The target is a putative metal-dependent hydrolase from bacteria, possibly one domain of a larger protein. The binding site lies mostly on its helices, and the binder is a helical minibinder of 80 residues.

Target sequence: MRELLKKEVAGLSDDQLDTSYRPEGWSIRQIVHHCADSHMNSFIRFKLALTEDSPTIKPYYEERWAELPDSNLKSLEPSLNILGGLHERWVVLLKSMDDDDLTKVFVHPEHGRRIPLLENLGIYAFHGRHHLAHITELKKRKGW

Starting binder: SELSEILDILIRLLVGTEDNEPSDEELVDAFIFFVARASGKPEDEVAEKVAALGDDDFEELAERFLSFTDEDWQDFLNSI

Folding the sequences together gives this model.
Amino acid sequence: MRELLKKEVAGLSDDQLDTSYRPEGWSIRQIVHHCADSHMNSFIRFKLALTEDSPTIKPYYEERWAELPDSNLKSLEPSLNILGGLHERWVVLLKSMDDDDLTKVFVHPEHGRRIPLLENLGIYAFHGRHHLAHITELKKRKGW
Amino acid sequence: SELSEILDILIRLLVGTEDNEPSDEELVDAFIFFVARASGKPEDEVAEKVAALGDDDFEELAERFLSFTDEDWQDFLNSI
Repeated sequence: MRELLKKEVAGLSDDQLDTSYRPEGWSIRQIVHHCADSHMNSFIRFKLALTEDSPTIKPYYEERWAELPDSNLKSLEPSLNILGGLHERWVVLLKSMDDDDLTKVFVHPEHGRRIPLLENLGIYAFHGRHHLAHITELKKRKGW
Repeated sequence: SELSEILDILIRLLVGTEDNEPSDEELVDAFIFFVARASGKPEDEVAEKVAALGDDDFEELAERFLSFTDEDWQDFLNSI
């Protein structure tokens, strides 16, 4: 994730980074910071589910987080560094889990949905690639 | 095991480097496994439905995963 994002944003100007991937969508800059925020939340939910019995997590308003000043930080390196460190630790955790651990759940308070850790991993593995695709498709359309 | 193979694919997808990218076949296999477990449907039944999709339809379907409730999963699986 860190390497792929870093490659795609390398050499882009501030104007390019501040271009929305679609009308009323996030800028490339916001997407990179959002990837750090969303993957951090998911990693915490993993640790909660492994250490508590079916804990209820606190959802977050990603749209409101994307408007905060740190989600518009000009330097992308802080969020790229977060992703790098977070994923290194997350891999250690994932490789230690057995089949029973992968079926442990956390509860999302909206509709009381029980989310197994295997499902949460799949969601965020594809989520990262979804956001990467937004960047690559914008660059292709703009000829960057 | 199948679970171990799928976990490896998902870890490589999550972390992602140019040298360790899952192949398109590995991505489809991980997706089929995930949908089958979430739905309770046999993998071969899910695989037939996924094989009927084009690449653009598969990417669109994967994007919708992030927002699916249990009811959305039920509706999708009933439609395939």

The site combines hydrophobic residues, including W90, V91, L94, L118, L121 and F126, with charged ones such as K7, D99 and R129. The binder meets it chiefly through helix 1, the following loop, and helices 2 and 4. All structures and binding effects described here are predicted by computation, and none is measured. Each round mutates the baseline, the best design so far.

## Round 1: R64F, F76L

Problem: What happens with R64F in binder helix 4 and F76L in helix 5?

Solution: The modelled interface is essentially unchanged, and the baseline stays. Neither position holds a steady contact with the target, before or after, which probably explains the indifference.

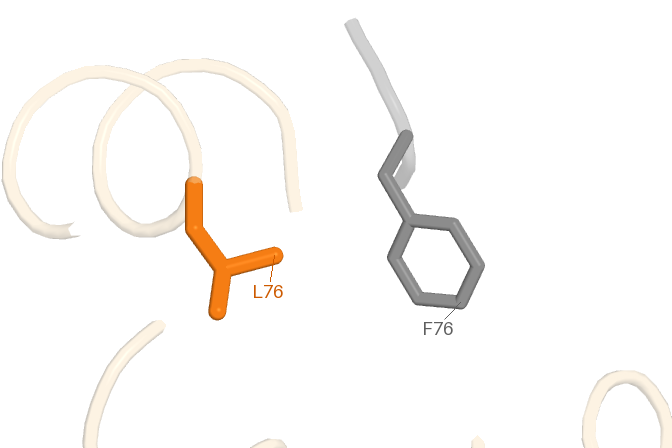
F76L, with the old binder overlaid on the new pose, shows the old side chain in gray and the new in orange; target residues, blue elsewhere, are too distant to appear. In every panel, a dashed line is a polar contact in that particular model; the discussion ignores those that don't recur across predictions.

## Round 2: A38R

Problem: What does a positive charge in helix 2, A38R, do?

Solution: The modelled interface holds level, so A38 stays. Unlike alanine, arginine reaches target E119 and forms a salt bridge. It also sits near target R113, whose repulsion may cancel the gain.

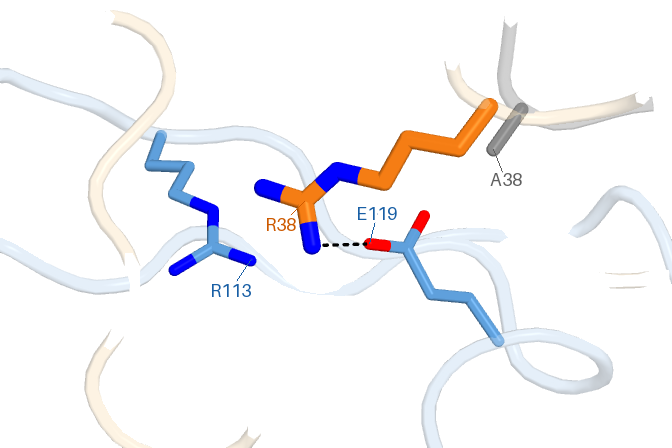
A38R beside target R113 and E119.

## Round 3: I11L

Problem: How does the isomer swap I11L fare in helix 1?

Solution: The modelled interface deteriorates, and I11 is retained. Isoleucine packs against target V91 and L94, whereas leucine keeps only L94. Branching close to the backbone may fit this hydrophobic patch better.

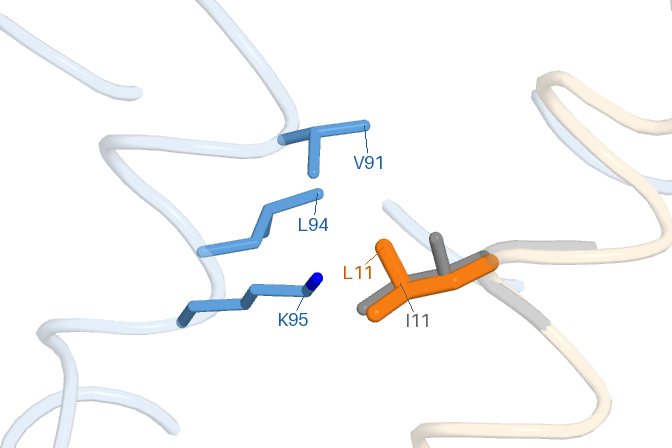
I11L with target V91, L94 and K95.

## Round 4: G16L, E18W

Problem: What follows from G16L and E18W in the loop after helix 1?

Solution: The modelled interface deteriorates sharply, and both are dropped. In the baseline, G16 forms a backbone hydrogen bond with target M1, and E18 a salt bridge with target K7. The variant cannot be placed reliably, so its contacts are unknown. Lost glycine flexibility or added bulk could be responsible.

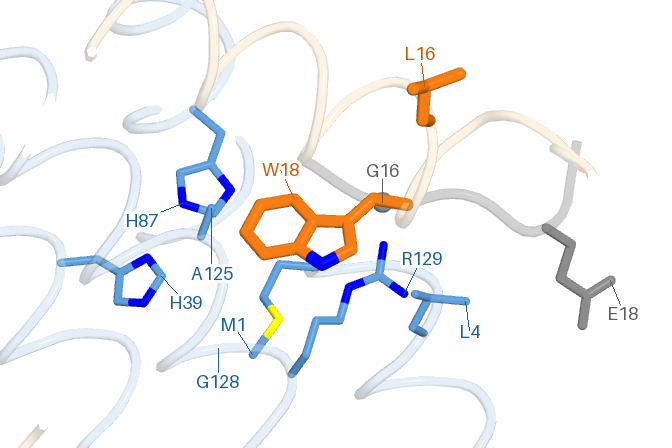
G16L and E18W laid onto the earlier pose, near target M1, L4, H87 and R129.

## Round 5: L3W, R12E, E18T, L66H

Problem: Suppose L3W and R12E in helix 1 accompany E18T in the loop and L66H in helix 4. What results?

Solution: The modelled interface deteriorates, so the baseline stands. W3 trades target L102 for L118, T18 loses the salt bridge to target K7, and H66 gives up packing against target I123 and H127. Position 12 only grazes target R129 either way. No single mutation can be blamed.

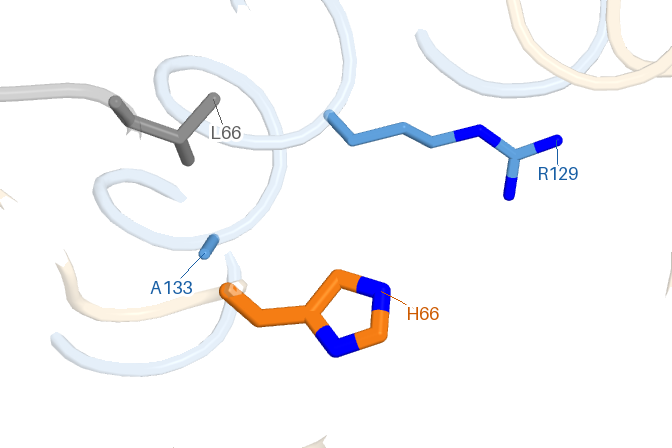
L66H near target R129 and A133, with the old binder overlaid on the new pose.

## Round 6: L3M, L7M, I11V, L66R

Problem: What about L3M, L7M and I11V in helix 1, together with L66R?

Solution: Little changes in the modelled interface, and none is kept. M3 adds target L118, and M7 adds target L94 and L121. However, V11 loses target V91, and R66 loses leucine's packing. Gains and losses plausibly offset each other.

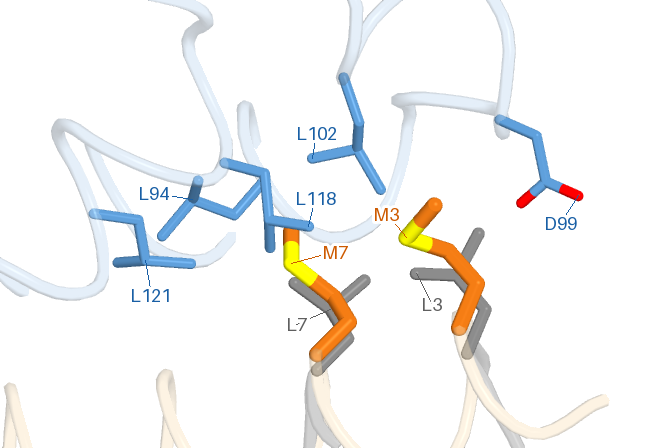
L3M and L7M among target L94, D99, L102, L118 and L121.

## Round 7: F34L

Problem: What comes of replacing an aromatic ring in helix 2 through F34L?

Solution: The modelled interface improves greatly, and F34L enters the baseline. Phenylalanine lies against the charged target E119, while leucine meets target L118, G122 and F126. The smaller side chain seems to settle into the space over that glycine. Elsewhere, binder F65 and L66 gain contact with target F126, and binder R37 forms a salt bridge with target D99.

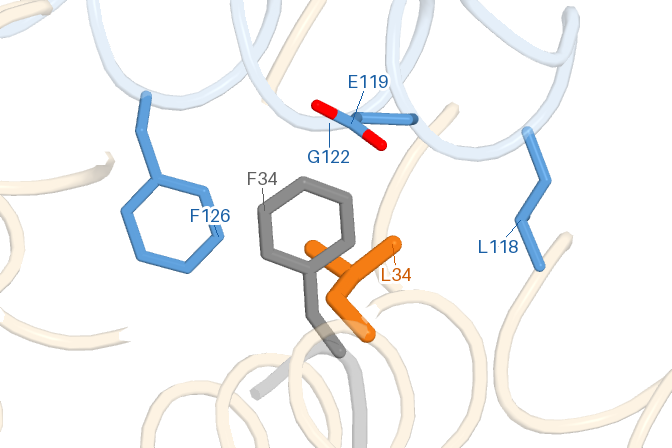
F34L with target L118, E119, G122 and F126.

## Round 8: L7R, L10Y, L66K, F68Y

Problem: How do L7R and L10Y in helix 1 combine with L66K in helix 4 and F68Y just beyond it?

Solution: Together they improve the modelled interface, and all are carried forward. Where L7 makes only glancing contact, R7 hydrogen-bonds to the backbone of target L94 and M97 and packs against target L102. Y10 keeps target L121 and G122 while adding L118 and A125. K66 and Y68 form backbone hydrogen bonds with target H130, although K66 sits near the like-charged target R129. The credit cannot be divided.

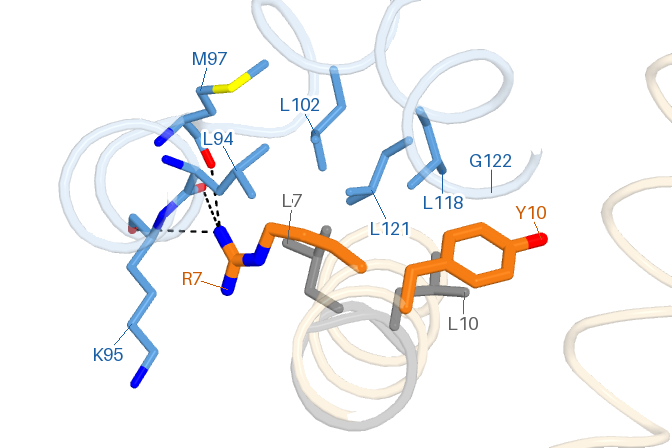
L7R and L10Y among target L94, M97, L102, L118, L121 and G122.

## Round 9: K66F, Y68S

Problem: Where do K66F and Y68S, around the end of helix 4, take the design?

Solution: The modelled interface deteriorates, and neither is adopted. F66 packs against target F126 and H130, but S68 has no lasting contact, and both backbone hydrogen bonds to target H130 disappear. The new packing apparently fails to compensate.

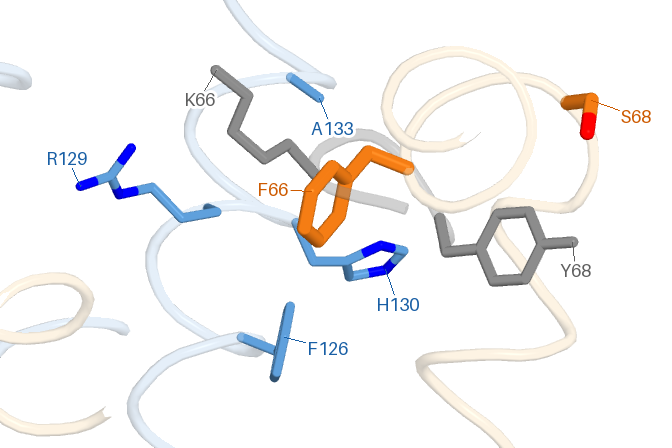
K66F and Y68S near target F126, R129, H130 and A133, with the old binder overlaid on the new pose.

## Round 10: T17E, R37M

Problem: What is the effect of T17E in the loop after helix 1, paired with R37M in helix 2?

Solution: The modelled interface improves, and both join the baseline. R37 by now only brushes target E119, whereas M37 packs against target L118 and E119 and makes a backbone hydrogen bond to target R113. Position 17 loses its faint contact with target E3. Methionine looks the likelier contributor, but it is not tested alone.

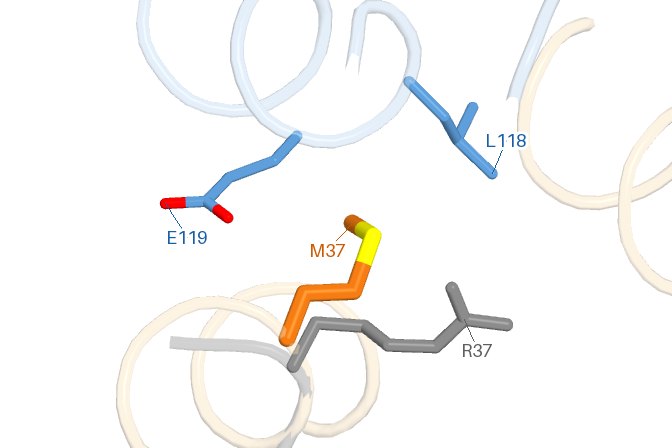
R37M beside target L118 and E119.

## Round 11: S4L

Problem: Does S4L, early in helix 1, make a difference?

Solution: The modelled interface stays much the same, and S4 remains. Like serine, leucine merely skims the target around D99 and L102, so it probably buries little extra surface.

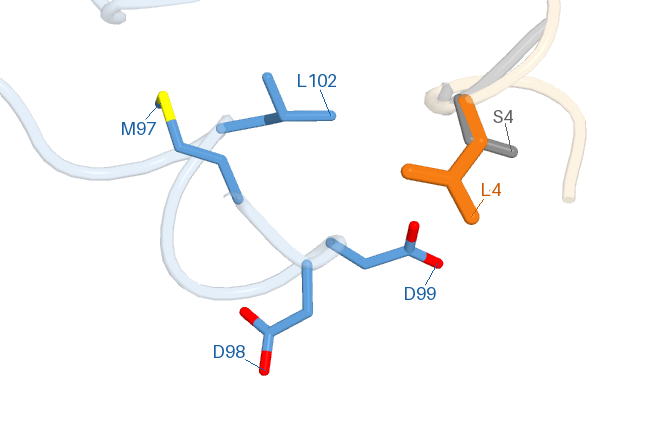
S4L with target M97, D98, D99 and L102.

## Round 12: T69S

Problem: What if T69S removes a methyl group from the loop before helix 5?

Solution: The modelled interface is about as before, so T69 stays. Only a fleeting contact with target H134 is lost, and it appears dispensable.

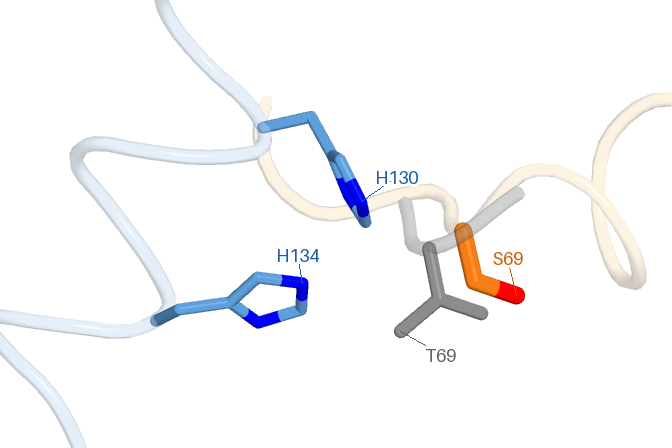
T69S near target H130 and H134.

## Round 13: S4L, K49A

Problem: How does S4L behave alongside K49A in helix 3?

Solution: The pair leaves the modelled interface level and is set aside. L4 again grazes the target near D99, while neither residue at position 49 engages it.

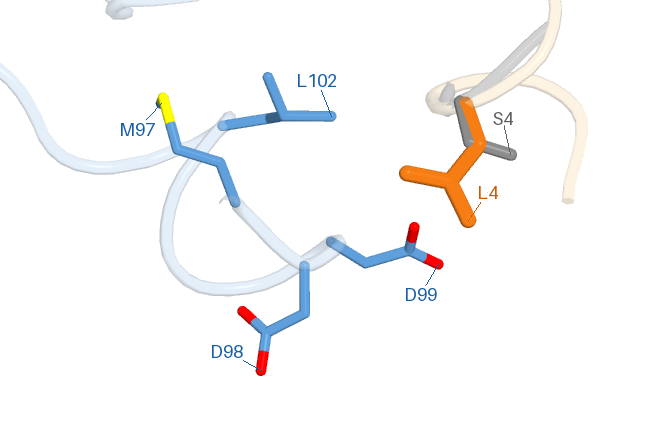
S4L beside target M97, D98, D99 and L102.

## Round 14: E18M, E71R

Problem: What happens when two glutamates are replaced, by E18M in the loop and E71R in helix 5?

Solution: The modelled interface holds steady, as does the baseline. M18 packs against target K7 in place of the salt bridge, suggesting that this charge pair is not essential. Position 71 loses only a marginal contact with target R22.

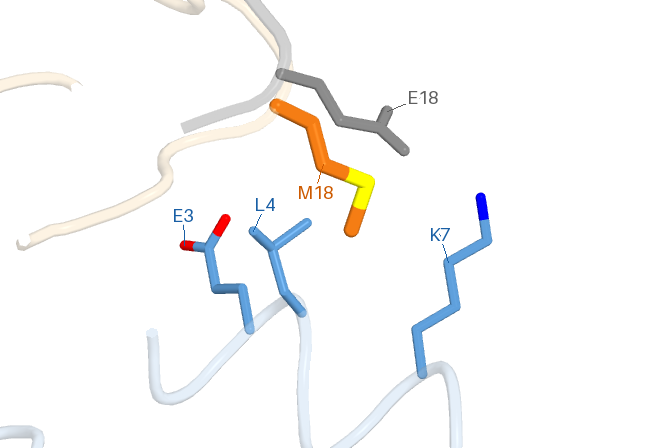
E18M with target E3, L4 and K7.

## Round 15: L14R

Problem: How does the site respond to L14R, near the end of helix 1?

Solution: The modelled interface deteriorates severely, and L14 is kept. Leucine packs against target H87, W90 and A125, with a backbone hydrogen bond to target M1. Arginine retains only H87 and W90, and the binder shifts. The likely cause is a long, charged side chain in largely hydrophobic surroundings.

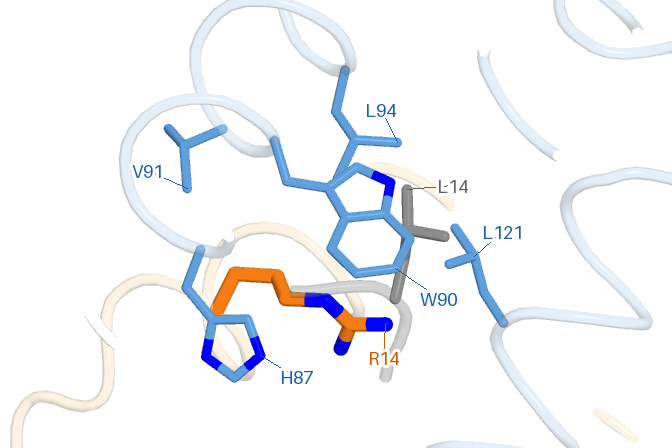
L14R among target H87, W90, V91, L94 and L121, with the old binder overlaid on the new pose.

## Round 16: A52E, D56G

Problem: What do A52E in helix 3 and D56G in the next loop bring?

Solution: The modelled interface shows no clear change, and neither is kept. Both positions lack stable target contacts before and after mutation.

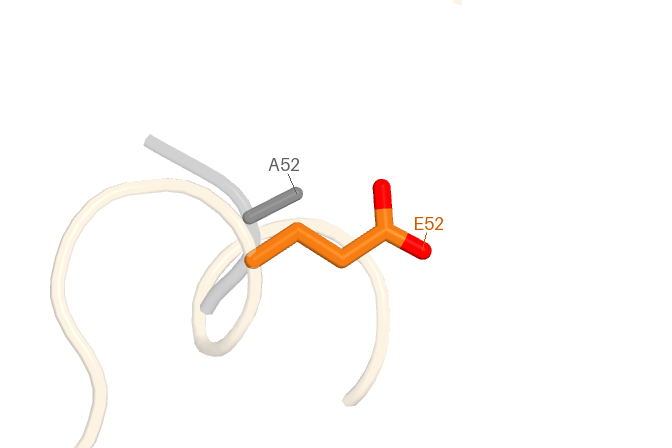
A52E, with no target residue near enough to draw.

## Round 17: N20D

Problem: Does adding a negative charge to the loop before helix 2, N20D, matter?

Solution: The modelled interface is effectively unaltered, so N20 stays. Neither asparagine nor aspartate engages the target consistently.

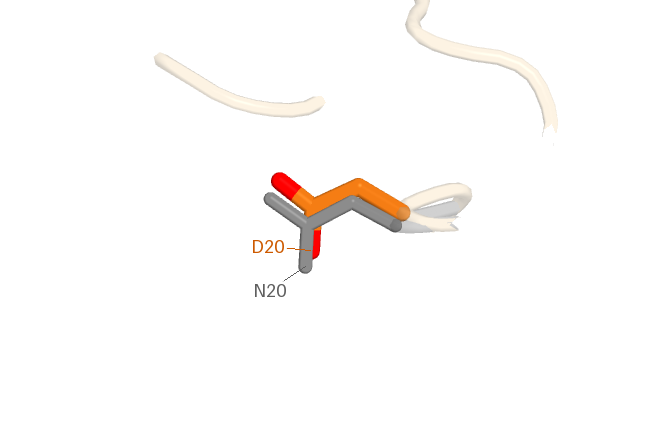
N20D, with no target residue in drawing range.

## What the target wants

The best design is the baseline from round 10, carrying L7R, L10Y, T17E, F34L, R37M, L66K and F68Y. Its modelled interface is confidently predicted and greatly improved over the start.

Final binder: SELSEIRDIYIRLLVGEEDNEPSDEELVDAFIFLVAMASGKPEDEVAEKVAALGDDDFEELAERFKSYTDEDWQDFLNSI

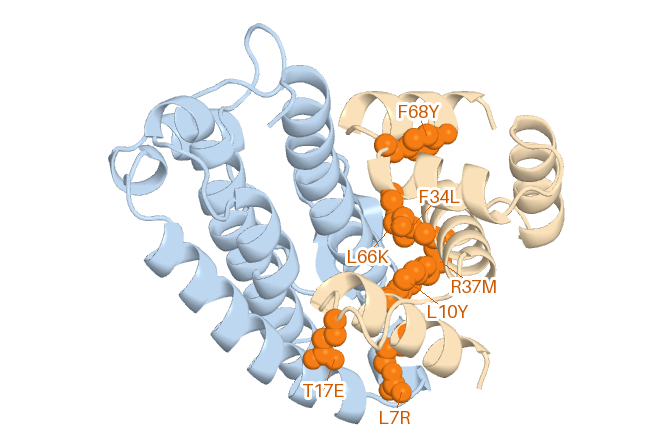
The final complex, with the target pale blue, the binder pale orange and the mutated side chains as orange spheres.

The predictions favor a closely fitted hydrophobic face on binder helices 1 and 2. Single mutations give the clearest evidence: isoleucine at 11 against target V91 and L94, leucine at 14 against target H87, W90 and A125, and leucine rather than phenylalanine at 34, over target G122 and F126.

Around that face, they favor residues supported only in combination: a long hydrogen-bond donor, arginine, at 7, a broad tyrosine ring at 10, and a flexible methionine at 37. K66 and Y68, with their backbone hydrogen bonds to target H130, belong in this group too.

They disfavor arginine at 14, leucine at 11, bulky residues at 16 and 18 together, and the pairing of F66 with S68. Mutations at positions with little or no target contact bring no predicted gain on their own, and neither does the salt bridge from position 38, which sits beside a like charge.